# Designing a minibinder against a bacterial plasmid stabilization protein

The target was a bacterial plasmid stabilization protein: MGAYEVGFGSAAVEKNFAKELSRLDRCALLRIKEAIASLGDEPRPKGKKMKALRPPIRVFAFLAQYRIRVGDYRILYDVDDEHRRVVLLALRRRSEKTYR

The starting design was a 93-residue minibinder: MSEELERLLEELAGVSENAELLLKALIENGMSEDEARRIFLEPDDPDSVQAALEAFFLEASGGDEDEADQFVDYFSVFKEALFNAFKRYFRRQ

In silico complex, binder last:
């Protein structure tokens, strides 16, 4: 049981996030699911893989204040400390082989 | 119905805000008109635009991947909408 509950802020966000999840192969999906679970235990991981976004990035009615890197993927999210909640907002894949 | 309209309005506001931030970043990093046409008009799909923006911002930031990612994410969060909007804009040029 993590210290923070992990979820989505709206049906629109959840739909878009789920669409990106459906594109992942099994190995990538497991890595993303593990990263999401880890956010529940520590929503602001220390180290180079987490970035506080300045300015935050708008996703529908929400502002993504944080991004974590998971291999070629980025998870944009917010943290609601008052309600102890991680709000997942976007999942993006970095371009692979077109650019080095 | 009202929920659908509210969602549309929120999406449009987010698209507009991110477009403005992306444009400011492009201007501040010296994108030329020729580069903008190559990046936004010539590609046929939004993933190719994203890849071109990744390359542009990584070079402009001197290899700072976090800074480049920030600028690319202004585009990528609403990738389809921004692709269509910018392509339409440059097509009129």
């Amino acid at each position: 049981m993590g210290a923070y509950e992990v979820g989505f802020g709206s049906a629109a966000v959840e739909k878009n996030f789920a669409k990106e999840l459906s594109r992942l192969d099994r190995c990538a999906l497991l890595r993303i699911k593990e990263a999401i679970a880890s956010l529940g235990d520590e929503p602001r991981p220390k180290g180079k893989k987490m970035k506080a976004l300045r300015p935050p990035i708008r996703v529908f009615a929400f502002l993504a204040q944080y991004r974590i890197r998971v291999g070629d993927y980025r998870i944009l999210y917010d943290v609601d400390d008052e309600h102890r909640r991680v709000v997942l907002l976007a999942l993006r894949r970095r371009s692979e082989k077109t650019y080095r | 119905m009202s929920e659908e309209l509210e969602r549309l309005l929120e999406e449009l506001a987010g698209v507009s805000e991110n477009a403005e931030l992306l444009l400011k970043a492009l201007i501040e990093n010296g994108m030329s008109e020729d580069e903008a046409r190559r990046i936004f008009l010539e590609p046929d799909d939004p993933d190719s635009v994203q890849a071109a923006l990744e390359a542009f911002f990584l070079e402009a930031s001197g290899g700072d991947e976090d800074e480049a990612d920030q600028f690319v994410d202004y585009f990528s969060v609403f990738k389809e909408a921004l692709f269509n909007a910018f392509k339409r804009y440059f097509r009129r040029q």

All structures and binding outcomes below were predicted by computer, and none was measured.

## The site

The target offered a hydrophobic stretch (L53, P55, I57, V59, F60), a group of basic residues (K51, R67, R69, R74, R92) and a terminal loop around S95.

In the starting model, binder helix 5 laid Q70, Y74 and V77 along the hydrophobic stretch, while its E65, D66, D69 and D73 formed salt bridges with target arginines. Helix 4 met the terminal loop, helix 2 reached target R58, and helix 1 touched target A12, F60 and A61.

Each variant was made from the best design so far, called the parent sequence.

## Variant 1: A51G+S76A

Binder A51 grazed target S95 and Y99, while binder S76 rested against target R92 and hydrogen-bonded to it. The model indicated that the pair strengthened the interface, and it became the parent sequence.

A76 kept the packing without the hydrogen bond, and G51 made only glancing contacts. New hydrogen bonds joined the binder's D47 backbone to target S95 and binder Q70 to the target's R54 backbone. Removing a methyl group at 51 may have let the target loop settle closer, although neither substitution was tested alone.

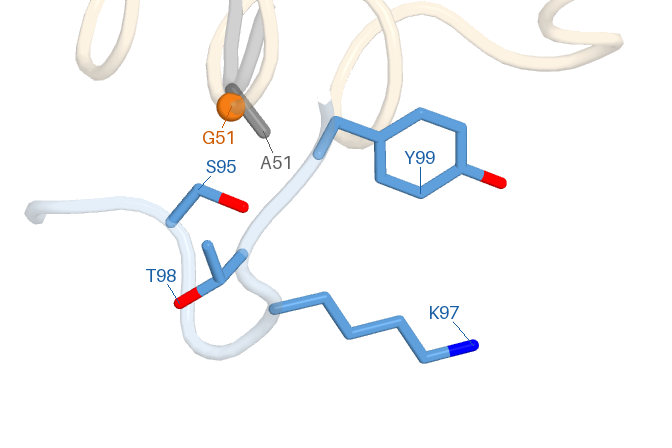
A51G is shown near target S95, K97, T98 and Y99, with the old side chain gray, the new one orange and target residues blue. Only one of the repeated predictions is pictured each time, with dashes for its possible hydrogen bonds; a bond that most other predictions lack is treated as absent in the text.

## Variant 2: E11H+D73I+Y74F+F78S

Binder D73 formed a salt bridge with target R92 and touched target I57 and L76. Binder E11, Y74 and F78 together covered target I57, V59 and F60. Taken as a set, the substitutions were predicted to disfavor binding strongly, and they were dropped.

No reliable bound structure emerged. Losing both a charge pair and an aromatic contact may have been too costly.

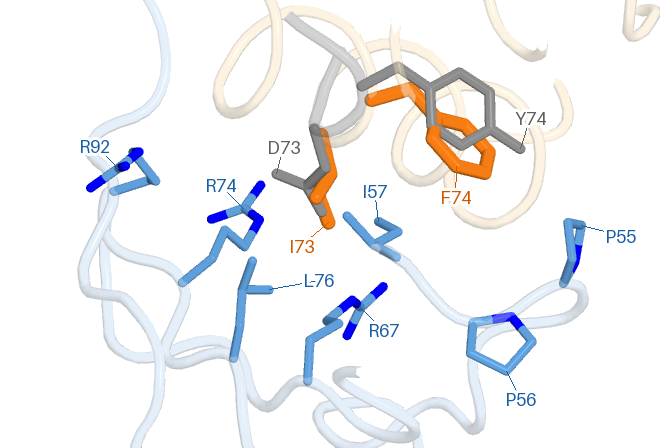
D73I+Y74F is shown near target I57, R74, L76 and R92.

## Variant 3: A76G+F78I

Binder A76 lay against target R92, and binder F78 against target V59 and F60. This variant's predicted binding fell far short of the parent sequence, which was retained.

The model could not place the binder with confidence. Glycine may have loosened helix 5, or isoleucine may have lacked the reach of the phenyl ring.

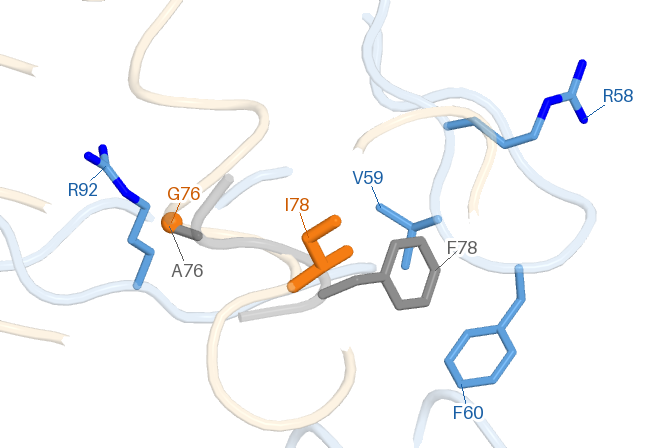
A76G+F78I is shown near target R58, V59, F60 and R92.

## Variant 4: Q70Y+D73N

Binder Q70 touched target L53 and hydrogen-bonded to the target backbone at R54 and P55, while binder D73 paired with target R92. In silico, the substitutions were expected to lower affinity sharply, and the variant was set aside.

Its binding geometry was uncertain. Asparagine could not preserve the salt bridge, but no dependable contacts showed whether that mattered.

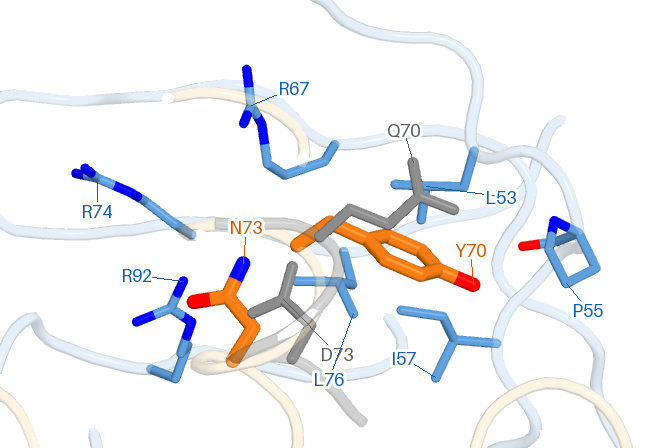
Q70Y+D73N is overlaid on the earlier design's pose, near target L53, P55, I57 and R92.

## Variant 5: E11L+E54L+D73S+F78V

Binder E54 and D73 both formed salt bridges with target R92, and E54 also held target S95. Binder E11 and F78 touched target F60. Computationally, the variant bound far less favorably than the parent sequence and was discarded.

No convincing complex was found. Removing three acids opposite a basic target plausibly hurt, as might the smaller side chain at 78.

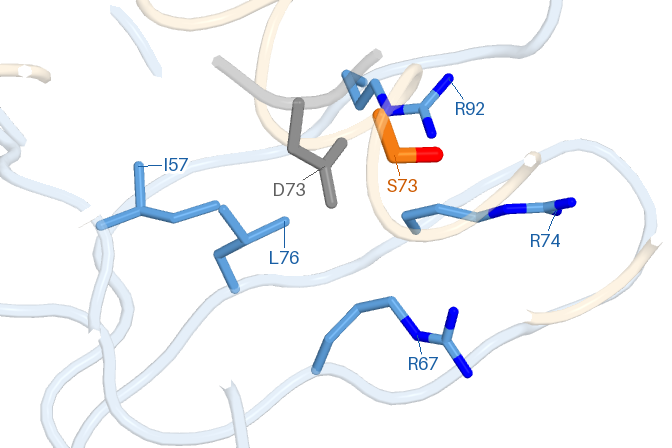
D73S is overlaid on the earlier design's pose, near target I57, R74, L76 and R92.

## Variant 6: S2Q+P43L+Q70Y+D73N

Binder S2 had no lasting target contact, and binder P43 only brushed target Y99. Binder Q70 lay along target L53 to P55, and binder D73 paired with target R92. The variant was predicted to bind far more avidly than the parent sequence and replaced it.

Y70 spread over target L53, R54, P55 and I57, keeping the hydrogen bond to the P55 backbone. Aromatic rings generally suit such proline and aliphatic surfaces. N73 hydrogen-bonded to target R92, which lost its salt bridges with binder positions 54 and 73. Binder D47 and G51 gained hydrogen bonds to target E96 and S95, respectively.

Yet Q70Y+D73N alone had fared very poorly on the same parent sequence. The difference lay in S2Q+P43L, and neither new residue held a target contact. An effect on the binder's loop geometry was possible, but the contacts did not explain the reversal.

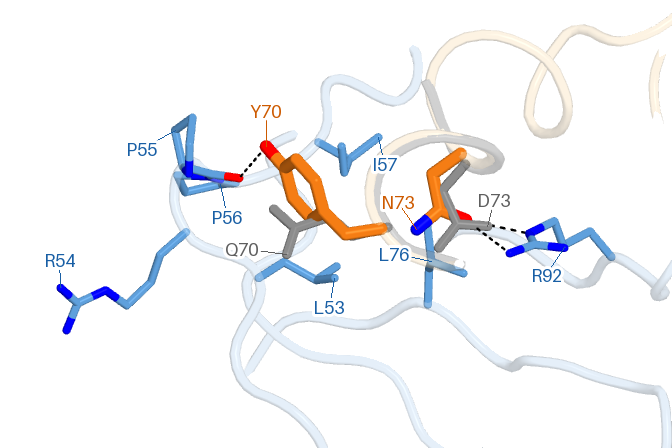
Q70Y+D73N is shown near target L53, R54, P55, I57 and R92.

## Variant 7: E33D+D47E+Y70H+N73L

Binder E33 made no persistent contact, while D47 hydrogen-bonded to target S95 and E96. Binder Y70 covered the patch around target P55, and binder N73 bonded to target R92. The model indicated a weaker interface, so the parent sequence stayed.

H70 kept the tyrosine's partners, but E47 retained only its backbone bond to target S95. L73 touched target I57, R74 and L76 instead of bonding to R92. That arginine also lost binder D69, though it gained bonds to the binder backbone at 76 and 77. The lost polar contacts may have outweighed these gains.

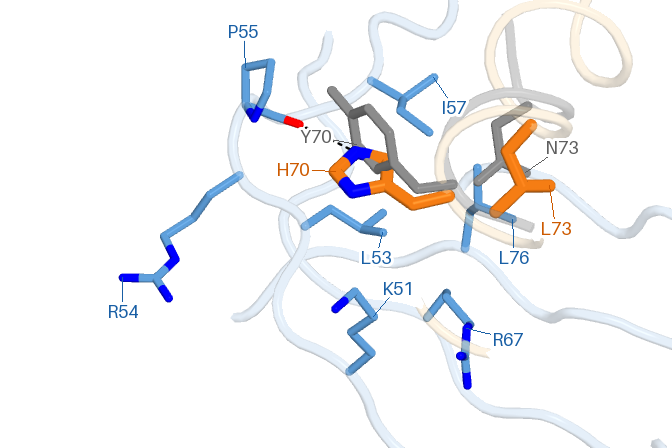
Y70H+N73L is shown near target L53, P55, I57 and L76.

## Variant 8: D47Q+S48Q+E54Q+V72A

Binder D47, S48 and E54 hydrogen-bonded to the target loop from S95 to K97, and binder V72 skimmed target R92. Together, the substitutions appeared to disfavor binding heavily in the model and were not kept.

The binder's position was unresolved. Three glutamines may have upset the spacing and charge that suited this lysine-bearing loop.

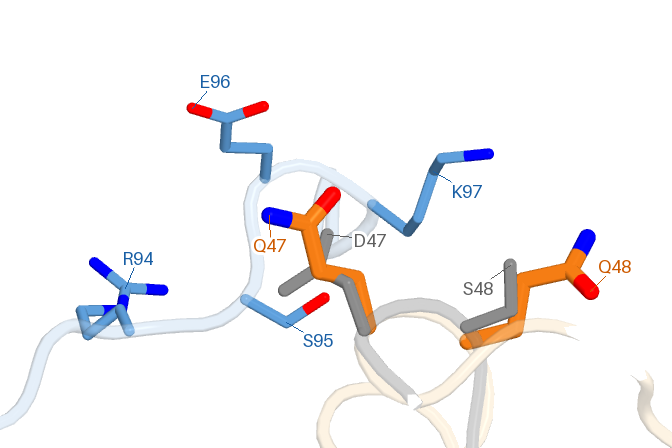
D47Q+S48Q is overlaid on the earlier design's pose, near target R94, S95, E96 and K97.

## Variant 9: A52G+L82E

Neither binder A52 nor L82 consistently touched the target. The variant's computed binding greatly underperformed the parent sequence, and it was dropped.

No trustworthy arrangement emerged, and direct contacts offered no explanation. A glycine within a helix and a charge in place of leucine could each have destabilized the binder's fold.

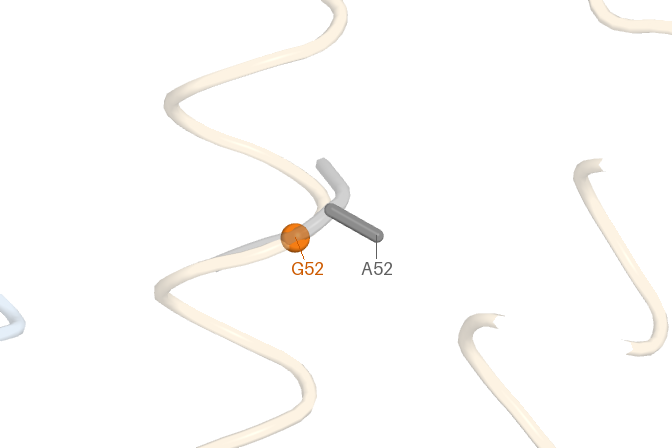
A52G is shown with no target residue close enough to draw.

## Variant 10: E10K+Y74F+V77Y+F78M

Binder E10 touched target A61, while binder Y74, V77 and F78 lined target I57, V59 and F60. In silico, affinity was expected to fall steeply, leaving the parent sequence in place.

The model settled on no clear binding mode. Tyrosine may have been too bulky for the valine's space, but its effect could not be separated from the others.

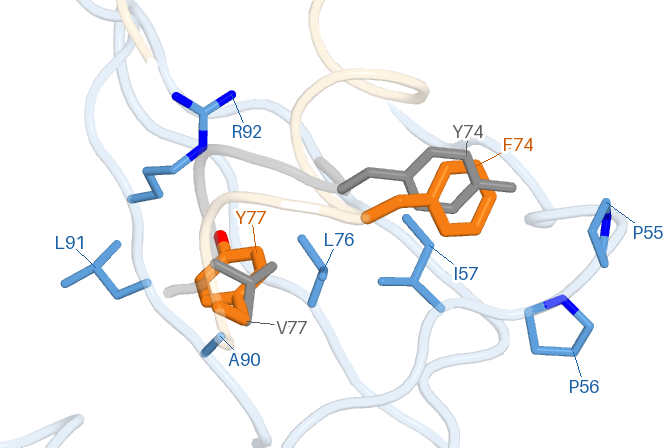
Y74F+V77Y is shown near target I57, L76, A90 and R92.

## Variant 11: E10R+Q50I+L58E+Y70E

Binder E10 touched target A61, binder Q50 bonded to the target's R93 backbone, and binder Y70 covered the target's P55 patch. Binder L58 had no regular target partner. Computationally, the variant compared very unfavorably with the parent sequence and was rejected.

New contacts could not be assigned reliably. Likely liabilities included losing the ring at 70 and the hydrogen-bonding side chain at 50.

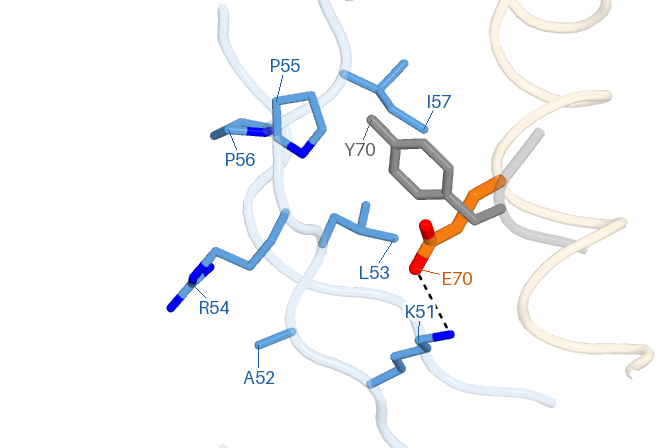
Y70E is shown near target K51, L53, P55 and I57.

## Variant 12: R7W+E10W+D47T+F78D

Binder R7 and E10 touched target A12 and A61, respectively. Binder D47 held target S95 and E96, and binder F78 lay on target V59 and F60. The variant was predicted to bind far less avidly than the parent sequence and was not carried forward.

Neither tryptophan engaged the target, nor did D78, and T47 kept only the backbone bond to target S95. Aspartate was probably a poor match for the nonpolar patch, and the reduced hold on the loop may have added to the cost.

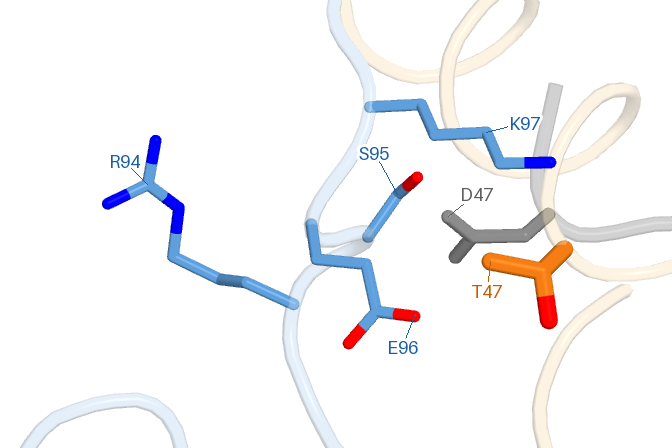
D47T is shown near target R94, S95, E96 and K97.

## Variant 13: E10S+Y70D

Binder E10 rested on target A61, and binder Y70 on target L53, R54, P55 and I57. The model indicated a much weaker interface, and the parent sequence stood.

S10 hydrogen-bonded to the target's A61 backbone. D70 left the hydrophobic patch for salt bridges with target K51 and R67. Target S95 lost binder D47 but gained bonds from binder Q50 and E54. The new charge pairs apparently could not make up for the losses, perhaps because water competes for exposed charges.

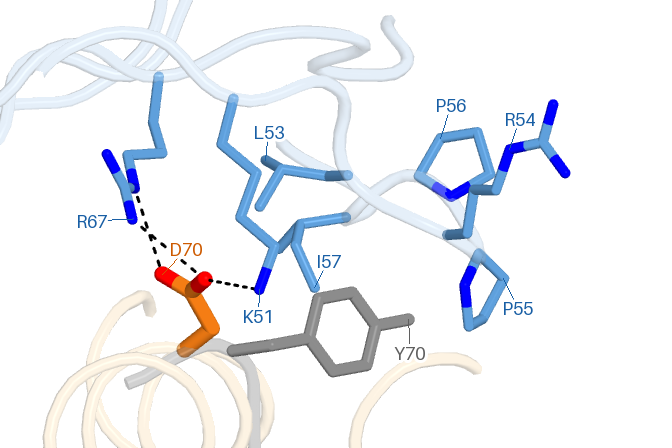
Y70D is shown near target K51, L53, P55, I57 and R67.

## Variant 14: D47E+Q50E+N73L+A85L

Binder D47 bonded to target S95 and E96, binder Q50 to target R93, and binder N73 to target R92. Binder A85 had no stable target contact. As a group, the substitutions were predicted to disfavor binding strongly and were discarded.

Binder E50 and E54 gained salt bridges with target R74 and R94, respectively. However, binder G51 and E54 lost their hydrogen bonds to target S95, E47 lost the aspartate's side-chain bonds, and L73 could not bond to target R92. Again, extra salt bridges seemed a poor trade for the existing fit.

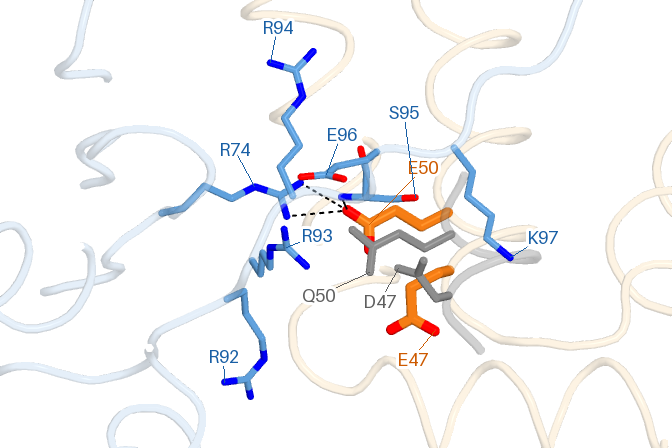
D47E+Q50E is shown near target R74, R93, S95 and K97.

## Variant 15: E6R+E33D

Binder E6, in helix 1, and E33, in helix 3, had no sustained contact with the target. The variant's predicted binding outperformed the parent sequence, and both substitutions were adopted.

Neither new residue engaged the target. Binder V77 gained contact with target A90, while binder R7, E10 and E11 lost their packing. These shifts did not clearly explain the gain, but they suggested that the helix 1 contacts were dispensable.

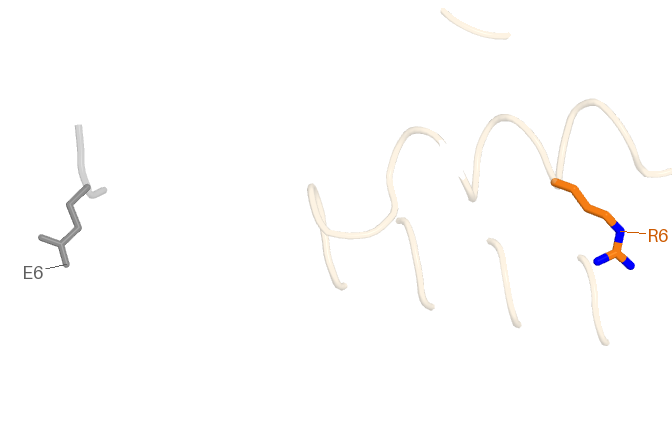
E6R is shown with the old binder overlaid on the new pose and no target residue close enough to draw.

## Variant 16: E54W+D66N

Binder E54 touched target S95 and bonded to its backbone, while binder D66 formed salt bridges with target K51 and R67. In silico, the pair was expected to lower affinity greatly, and it was dropped.

The complex could not be modelled with confidence. Neutralizing position 66 or crowding the target loop with tryptophan could each have been responsible.

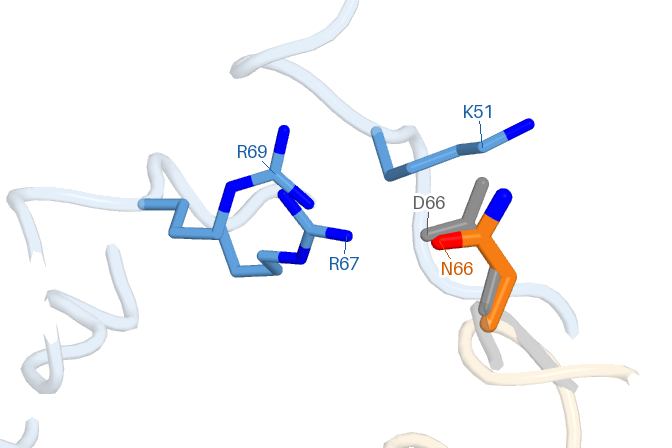
D66N is overlaid on the earlier design's pose, near target K51, R67 and R69.

## Variant 17: G51F+E54L

Binder G51, through its backbone, and E54 both hydrogen-bonded to target S95. Computationally, the variant bound much less favorably than the parent sequence, which was kept.

No dependable placement was obtained. Phenylalanine may have blocked the loop's close approach, and leucine could not supply the glutamate's hydrogen bond.

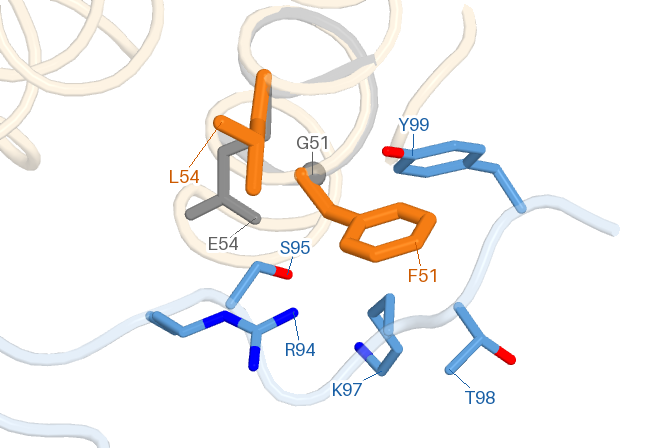
G51F+E54L is overlaid on the earlier design's pose, near target R94, S95, K97 and Y99.

## The final design

Variant 15 was the best overall, with predicted binding far better than that of the starting design. It carried S2Q+E6R+E33D+P43L+A51G+Q70Y+D73N+S76A.

Its sequence was: MQEELRRLLEELAGVSENAELLLKALIENGMSDDEARRIFLELDDPDSVQGALEAFFLEASGGDEDEADYFVNYFAVFKEALFNAFKRYFRRQ

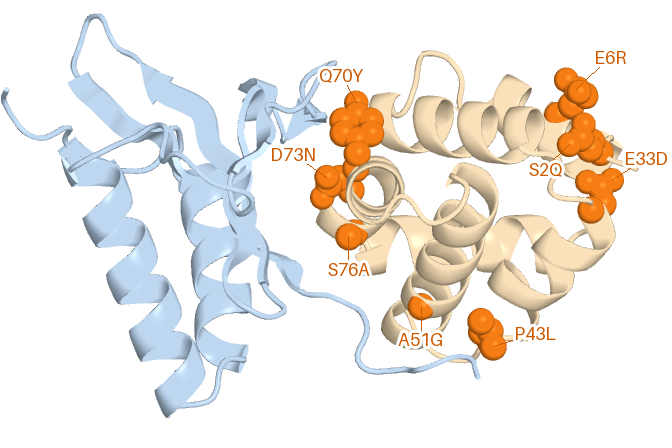
The final complex is shown with the target pale blue, the binder pale orange and side chains that differ from the start as orange spheres.

## What the predictions favored

Binder helices 4 and 5 carried most of the modelled interface. Because substitutions always came in groups, preferences at single positions remained inferences.

Along the target's hydrophobic stretch, the predictions favored a binder with tyrosine at 70, supported by aromatic Y74 and F78 and compact V77. Opposite the target's basic residues, they favored acids at binder 66 and 69, a short hydrogen-bonding side chain at 73 and a small one at 76. The binder's Y70 and N73 pair was favored only when introduced with S2Q+P43L.

Around target S95, the preferred binder offered a close polar fit: aspartate at 47, serine at 48, glutamine at 50, glycine at 51 and glutamate at 54. At the edges, binder E17, D45 and E80 paired with target R58, K97 and R23, respectively.

The predictions went against variants with acids at binder 70 or 78, aliphatic side chains at 73, or large rings at 51, 54 or 77. They also went against those that put glycine at 52 or 76, or a charge in place of L58 or L82, possibly at the expense of the fold. Added salt bridges did not rescue designs that gave up hydrophobic packing or disturbed the hydrogen bonds around target S95.